Interviewer: The target is a SUF system NifU family Fe-S cluster assembly protein from a Verrucomicrobiota bacterium.

Its sequence is: MMDIDELYQSIILDHSKRPRNFGELPPPATKGEGYNPACGDEVTVFVKEAPDHTVEQIRFTGQACAICMASTSLMTTQVKGKTVADALKLKESFVQFLTTEAEPPKGLGNLLALSGVKKFPQRLKCATLGWHAFSEALKNARD

The starting minibinder is: VSAQMIEFFRNLGALSDPRMRLAKEPLSEEERRRVEREAEEVKEEFERFLRRHGTPHLIKYLN

Modelled complex:
């Protein structure tokens, strides 16, 4: 039986080196940017909503640490196909999980691989930067 | 969170050294060599961690 720690390590390393949904989207997709001046992480998230307010397409670009790359890659796989409302609830759950002593909520899926970030407060911004860029892209779609 | 995953994230963080990306000026040749040497040492320690815990197949991701 595979060790859960081995699975989590594999997920993180694979997503950091082989990020899913990497690249840009042309208009009408909107974009949001995230930048962490403490470490120089930079990501841009591109989102196209379907008429039913689901995340129809999502991609991202950037230059960032492995934690940021893996977190953003995982995010794209988790939010694709969800309604914007559900995707934003997932963001709130993930950020709350990383920033409090709460037990992991249901529905995080492979984002649980990042649970060890809780032990490294300086890495919290790395793990959440892509999610904030995602929120900005959604906000910009409504402007 | 297991001790193994804590050590994993410590290694991963160390491997992601931003000094080249954040430099306001080009690093001196001596500083650049030092940063590169330290990065290689971190990579080697991470490889040892992965071998120690029975996951050497993951070393390919450290390239």
């Amino acid at each position: 039986m595979m060790d859960i720690d081995e699975l989590y390590q594999s997920i993180i390393l694979d997503h950091s080196k082989r990020p899913r949904n990497f690249g840009e989207l042309p208009p009408p997709a909107t974009k949001g940017e995230g930048y962490n001046p403490a470490c120089g992480d930079e990501v841009t998230v591109f989102v196209k909503e379907a008429p039913d307010h689901t995340v129809e397409q999502i991609r991202f670009t950037g230059q960032a640490c492995a934690i940021c790359m893996a977190s953003t890659s995982l995010m794209t796989t988790q939010v694709k196909g969800k309604t914007v409302a559900d995707a934003l609830k997932l963001k709130e759950s993930f950020v709350q999980f990383l920033t409090t002593e709460a037990e992991p909520p249901k529905g995080l899926g492979n984002l649980l691989a990042l649970s060890g970030v809780k032990k490294f407060p300086q890495r919290l911004k790395c793990a959440t930067l892509g999610w904030h860029a995602f929120s900005e892209a959604l906000k910009n779609a409504r402007d | 969170v297991s001790a193994q995953m804590i050590e994993f994230f410590r290694n991963l963080g160390a491997l992601s050294d931003p000094r080249m990306r954040l430099a306001k000026e080009p690093l001196s040749e001596e500083e650049r060599r030092r940063v590169e040497r330290e990065a290689e040492e971190v990579k080697e320690e991470f490889e040892r961690f992965l071998r120690r815990h029975g996951t050497p197949h993951l070393i390919k991701y450290l390239n």

Designer: All structures and binding outcomes here are computed predictions, with nothing measured.

Interviewer: What does F9M+G13F+I59A+K60W do to the binder?

Designer: Predicted affinity rises, and this becomes the baseline. In helix 1, F13 replaces glycine's backbone hydrogen bond to target R123 with packing against target I67, F120 and R123. M9 keeps much of phenylalanine's patch but loses target I12 and L114. In helix 3, W60 reaches target L13, D14, K17 and R18, where lysine had no lasting contact, while position 59 stays off the interface. The new rings probably bury more surface, though no edit is isolated.

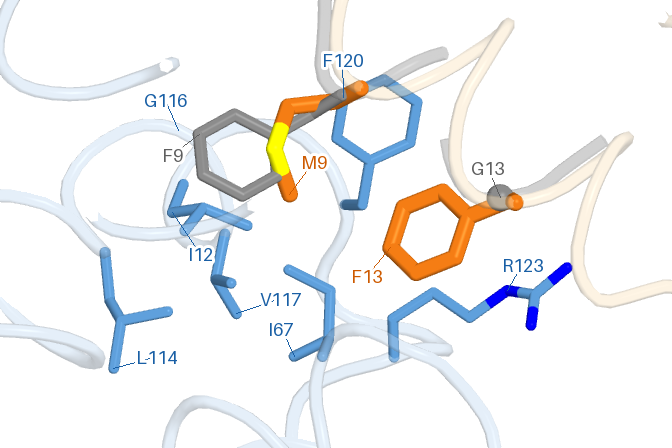
F9M+G13F near target I67, F120 and R123, with old side chains gray, new ones orange and target residues blue. Each close-up shows one of several predicted models, with close polar atoms joined by dashes; only those that persist from model to model count as bonds in the text.

Interviewer: Building on that, how does L22G+F46A+L58E+Y61F fare?

Designer: It ranks far worse, with no reliable binding pose. In the baseline, binder L58 and Y61 lie against target L13, binder F46 grazes it, and binder L22 meets target G40. A charge beside that leucine, or the loss of tyrosine's hydroxyl, could be costly.

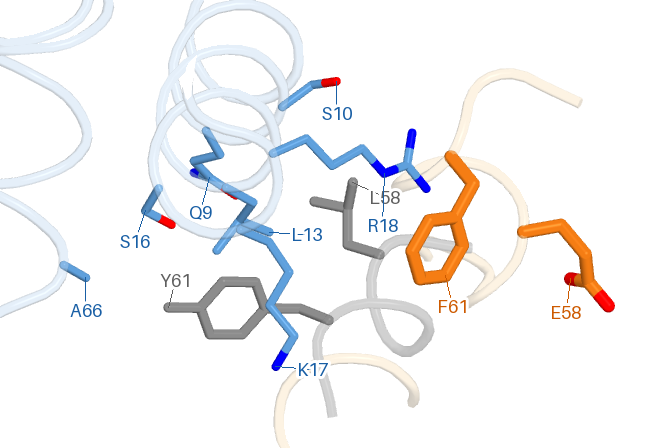
Y61F+L58E overlaid on the baseline pose, near target S10, L13 and K17.

Interviewer: What about V1T+H57F?

Designer: Predicted affinity falls sharply, and the binder's placement becomes uncertain. Binder V1 normally rests on target S115, G116 and K119, and binder H57 hydrogen-bonds to target E6. Phenylalanine's side chain cannot make that bond, although the more polar threonine may also contribute.

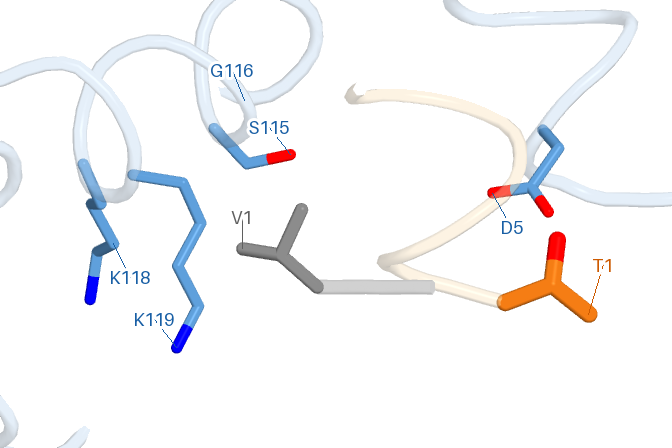
V1T overlaid on the baseline pose, beside target S115, G116 and K119.

Interviewer: And F8K+R10Y+F46V+L58F?

Designer: This is expected to be a much weaker binder, and its pose is unreliable. Baseline F8 covers target Q9, I12 and L13, a largely hydrophobic patch that probably suits lysine poorly. The variant also puts rings where binder R10 meets target F120 and binder L58 meets target S10 and L13.

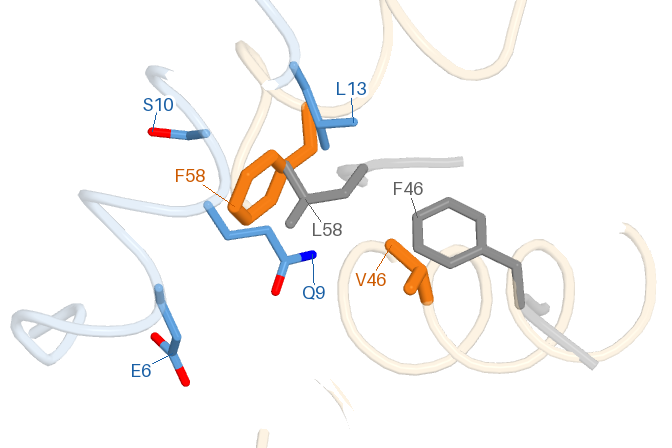
L58F+F46V with target Q9, S10 and L13.

Interviewer: What happens with A23L+P56E?

Designer: It ranks higher, so both edits join the baseline. Neither old residue has a lasting target contact. Now binder L23 just brushes target Q63, and binder E56 still makes none. Nearby, binder K24 gains a hydrogen bond to the backbone of target G40. The benefit may be indirect, since the edited residues' own contacts explain little.

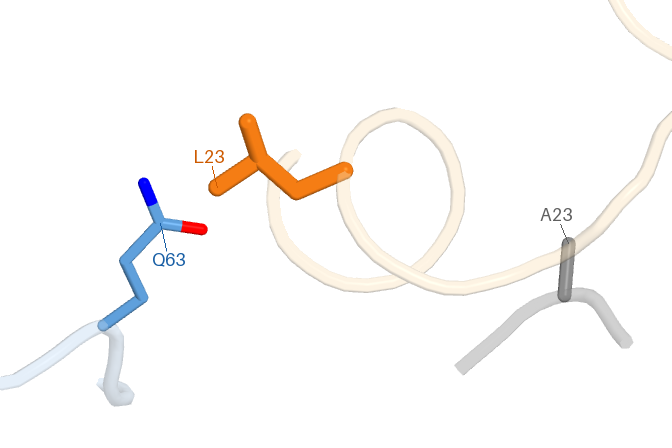
A23L beside target Q63, with the earlier binder overlaid on the variant's pose.

Interviewer: How does F8L+K24V compare?

Designer: It is far inferior by the score, with no dependable pose. Valine cannot reproduce binder K24's hydrogen bond to target G40 or its salt bridge with target E42. Leucine also offers less surface than binder F8 to target I12 and L13. Either loss could matter.

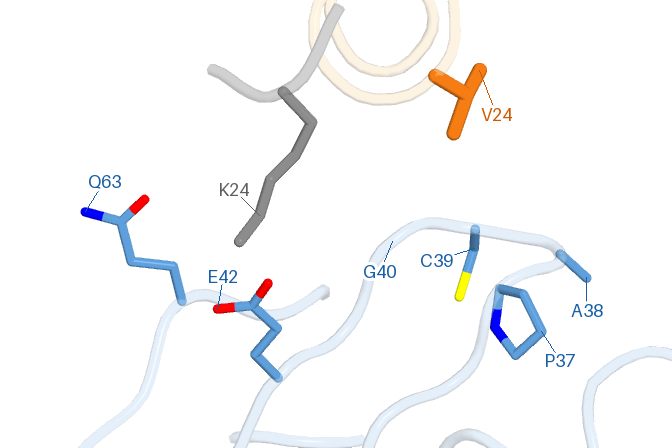
K24V overlaid on the baseline pose, near target G40 and E42.

Interviewer: What comes of S2K+F8Q+R10I+H57Y?

Designer: A large fall in predicted affinity, leaving the new contacts uncertain. Baseline S2 and H57 hydrogen-bond to target D5 and E6, respectively, and longer replacements may not fit those bonds. Glutamine also puts a polar group where binder F8 covers hydrophobic surface.

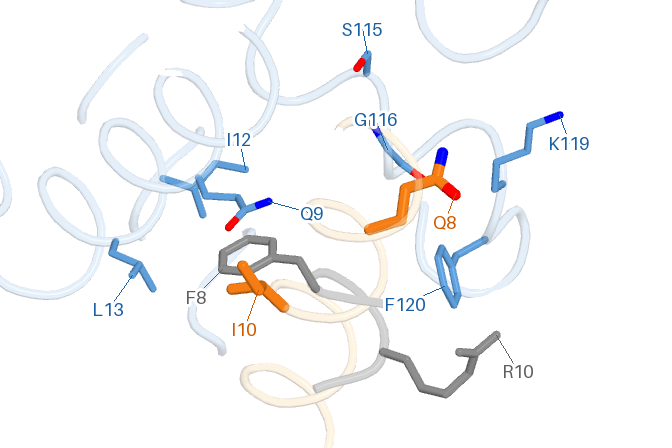
F8Q+R10I overlaid on the baseline pose, with target I12, L13 and F120.

Interviewer: And I6R+L12I+F13R+F49H?

Designer: That ranks much lower and cannot be placed with confidence. Binder I6, L12 and F13 normally cover the region around target I67 and F120. The arginines would bring positive charge close to target K119 and R123, plausibly exchanging good packing for repulsion.

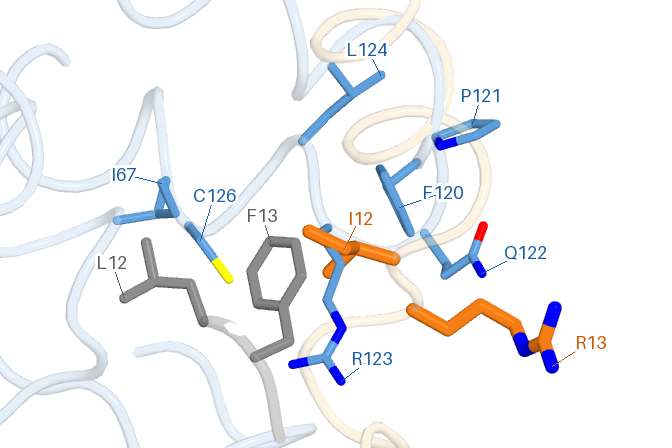
L12I+F13R overlaid on the baseline pose, near target I67, F120 and R123.

Interviewer: Where does M9F+Y61Q land?

Designer: It ranks far lower, without a trustworthy pose. Glutamine replaces binder Y61, which lies against target L13 and K17 and hydrogen-bonds to target S16. Phenylalanine at binder position 9 fits the starting design, so it is not inherently unsuitable. It might crowd the binder's newer F13, but that is conjecture.

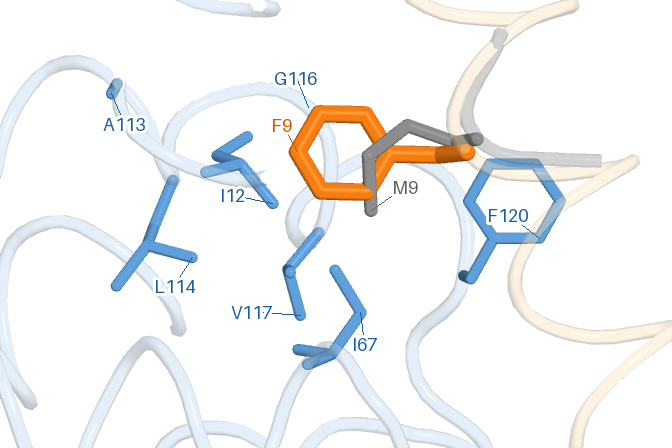
M9F among target I67, V117 and F120.

Interviewer: What does F13L+R19H do?

Designer: Predicted affinity is about unchanged, and the baseline stays. Binder L13 keeps target F120 and R123 but loses I67, while binder H19 drops arginine's hydrogen bond to the backbone of target A64. New packing, of binder V1 on target K118 and binder F49 on target Q9, may compensate. An aromatic ring seems optional at binder position 13.

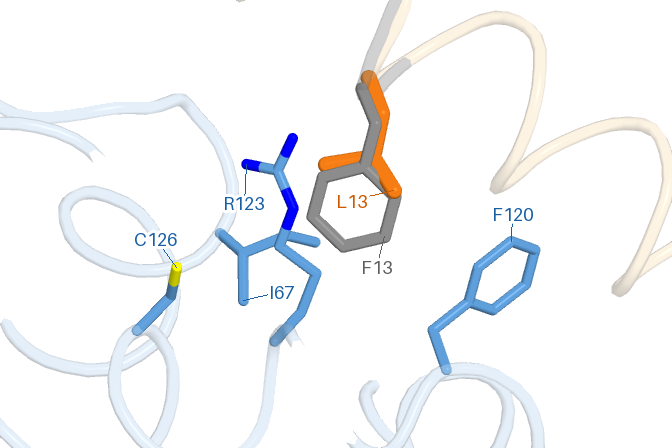
F13L with target I67, F120 and R123.

Interviewer: How about S16M+D17E?

Designer: The variant ranks worse. Binder E17 preserves aspartate's salt bridge with target R123. Binder M16 touches target C65 and A66 but loses serine's hydrogen bond to the A66 backbone, and binder M20 comes off target C65. A small hydrogen-bonding side chain probably suits this spot better than a long hydrophobic one.

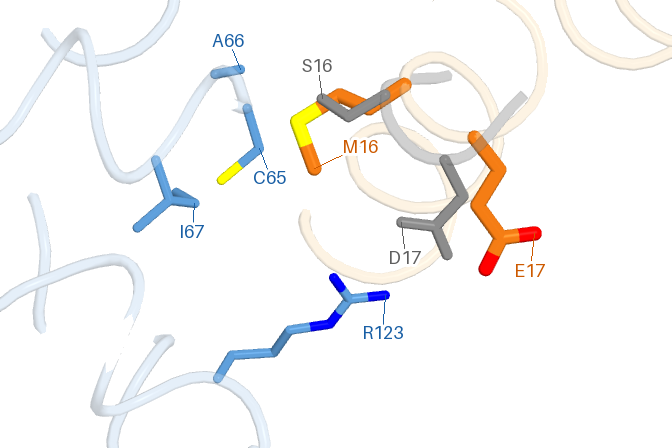
S16M+D17E beside target C65, A66 and R123.

Interviewer: What is the outcome for F8W+F13M+D17F+F46I?

Designer: Predicted affinity drops steeply. Binder M13 keeps phenylalanine's partners, but binder F17 forfeits the salt bridge with target R123, and binder W8, despite its size, loses target I12. Binder I46 also gives up a faint touch on target L13. The lost charge pair and poorer hydrophobic fit are plausible causes.

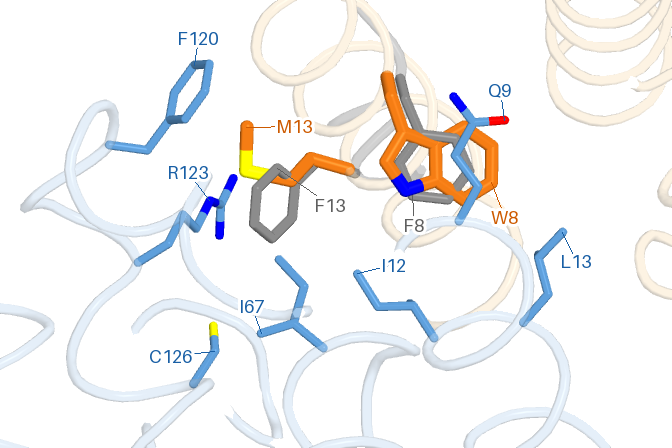
F13M+F8W with target I12, L13, I67 and F120.

Interviewer: And for M5Q+F8Y+S16Q+L58M?

Designer: A much weaker binder is expected, with no convincing pose. Baseline M5 sits against target Y8 and Q9, next to the patch under binder F8, and both binder positions become more polar. Glutamine may also be too long to reproduce binder S16's bond to the target backbone.

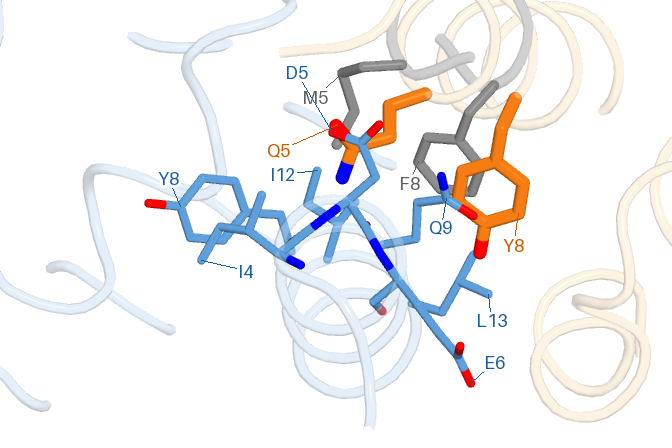
F8Y+M5Q overlaid on the baseline pose, near target Y8, Q9 and I12.

Interviewer: What happens with T55V+Y61N?

Designer: It ranks about level, so neither edit is kept. Binder V55 meets target E6 as threonine does. Binder N61 retains target L13 and trades tyrosine's bonds to target S16 and K17 for one to R18. Binder W60 loses target L13 and D14, while binder L62 picks up that leucine. This end of the interface appears able to rearrange.

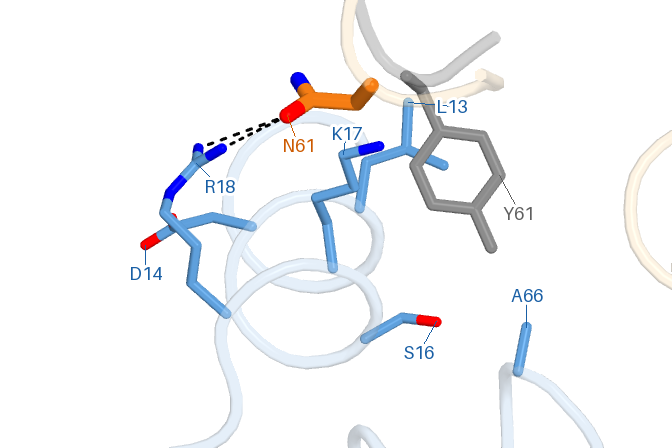
Y61N among target L13, S16, K17 and R18.

Interviewer: How does I6L+F8V+D17N+Y61A do?

Designer: It is inferior by the score. Binder L6 loses target F120, binder V8 loses target I12 and L13, and binder A61 retains only target L13. Binder N17 holds target R123 by a hydrogen bond in place of a salt bridge. Thinner packing probably outweighs the contacts gained elsewhere.

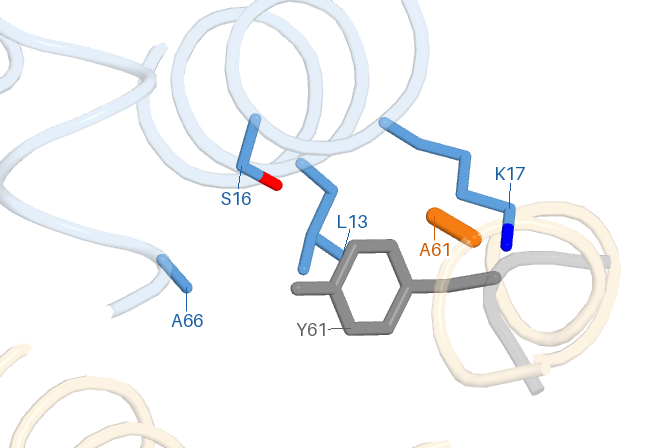
Y61A beside target L13, S16 and K17.

Interviewer: What about Q4A+M9I+M20R+F49W?

Designer: It ranks far worse. Binder positions 4 and 49 still only skim the target. Binder I9 loses target I67, and binder R20 abandons methionine's packing on target A64 and C65. The salt bridges from binder D17 and K24 vanish too, suggesting that helix 1 sits differently.

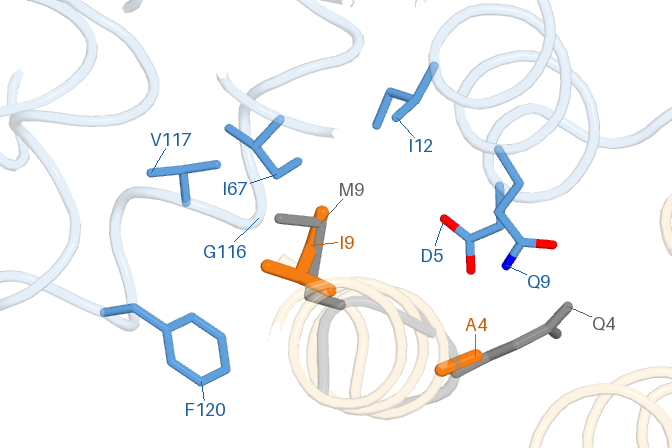
M9I+Q4A with target D5, Q9, I67 and F120.

Interviewer: And Q4E+W60H?

Designer: Predicted affinity falls a long way, and the pose is uncertain. Histidine is probably too small to span target L13, D14, K17 and R18 as binder W60 does. Binder Q4 only grazes target D5 and Q9, but glutamate there could repel the aspartate.

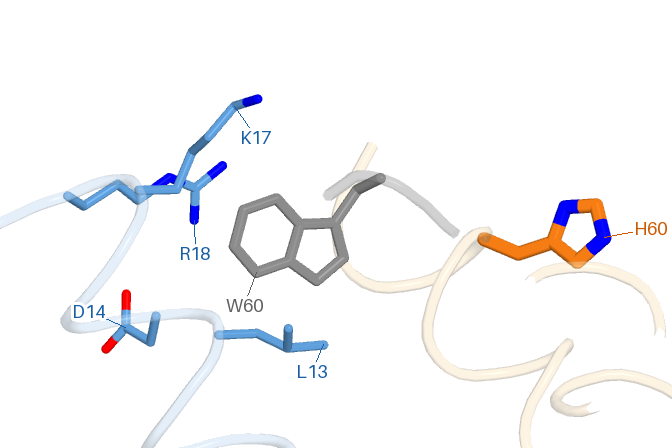
W60H overlaid on the baseline pose, near target L13, D14, K17 and R18.

Interviewer: How does M9K+R10Y turn out?

Designer: By the score it is greatly inferior, with no reliable placement. Binder M9 nestles among target I67, G116, V117 and F120, where burying lysine's charge would likely be costly. Binder R10 only brushes target F120, though its replacement may share the blame.

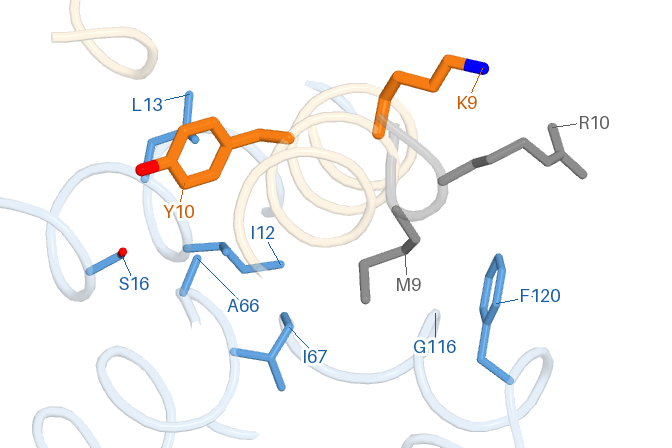
M9K+R10Y overlaid on the baseline pose, with target I67, G116 and F120.

Interviewer: What does Q4L+F8H+S16D+K24T give?

Designer: It is expected to bind much more weakly, and its contacts cannot be trusted. Histidine makes binder position 8 more polar, aspartate lacks binder S16's hydrogen-bond-donating hydroxyl, and threonine cannot replace binder K24's salt bridge with target E42. Any of these could contribute.

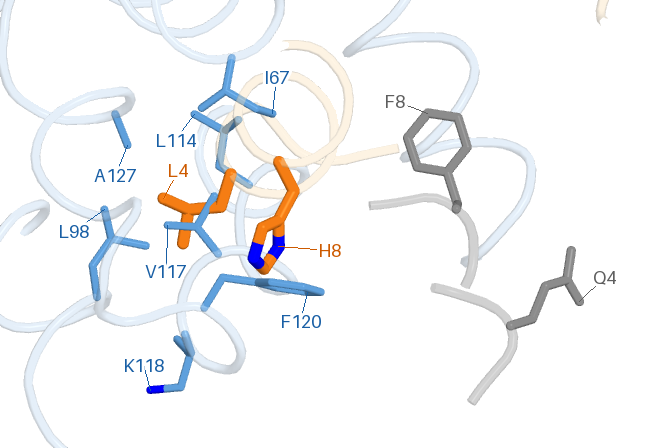
F8H+Q4L overlaid on the baseline pose, with target I67, V117 and F120.

Interviewer: Which design is best overall?

Designer: The one carrying F9M+G13F+A23L+P56E+I59A+K60W. It ranks far better than the start and has a confidently predicted interface.

Its sequence is: VSAQMIEFMRNLFALSDPRMRLLKEPLSEEERRRVEREAEEVKEEFERFLRRHGTEHLAWYLN

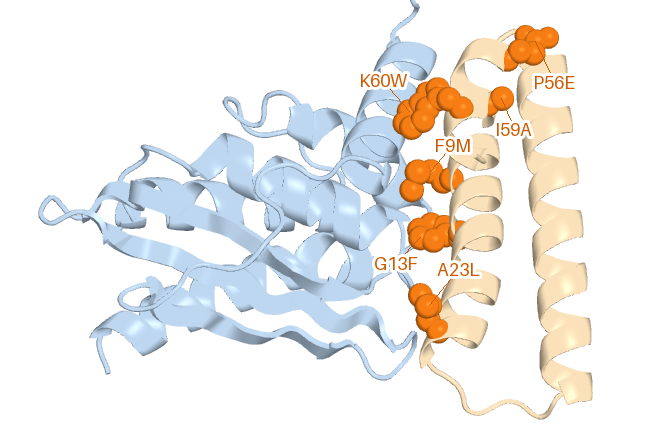
The whole final complex, with the target pale blue, the binder pale orange and side chains that differ from the start as orange spheres.

Interviewer: What does this target want from a binder?

Designer: The predictions favor a hydrophobic face on helix 1: binder M5 and F8 along the target helix from Y8 to L13, binder I6, M9, L12 and F13 around target I67 and F120, and binder M20 on target A64 and C65. Beside that face, they favor matched polar groups: a small donor at binder 16 for the target A66 backbone, an acid at binder 17 for target R123, and lysine at binder 24 for target G40 and E42.

On helix 3, they favor a hydrogen-bonding H57 opposite target E6, with L58 and a broad W60 ring over target L13. Leucine at binder 13 and asparagine at binder 61 appear tolerated in their combinations.

They disfavor charges in the hydrophobic patches, lost salt bridges and replacement of binder F8, since every variant changing it ranks lower. Because the edits always come in groups, each preference for a single position remains an inference.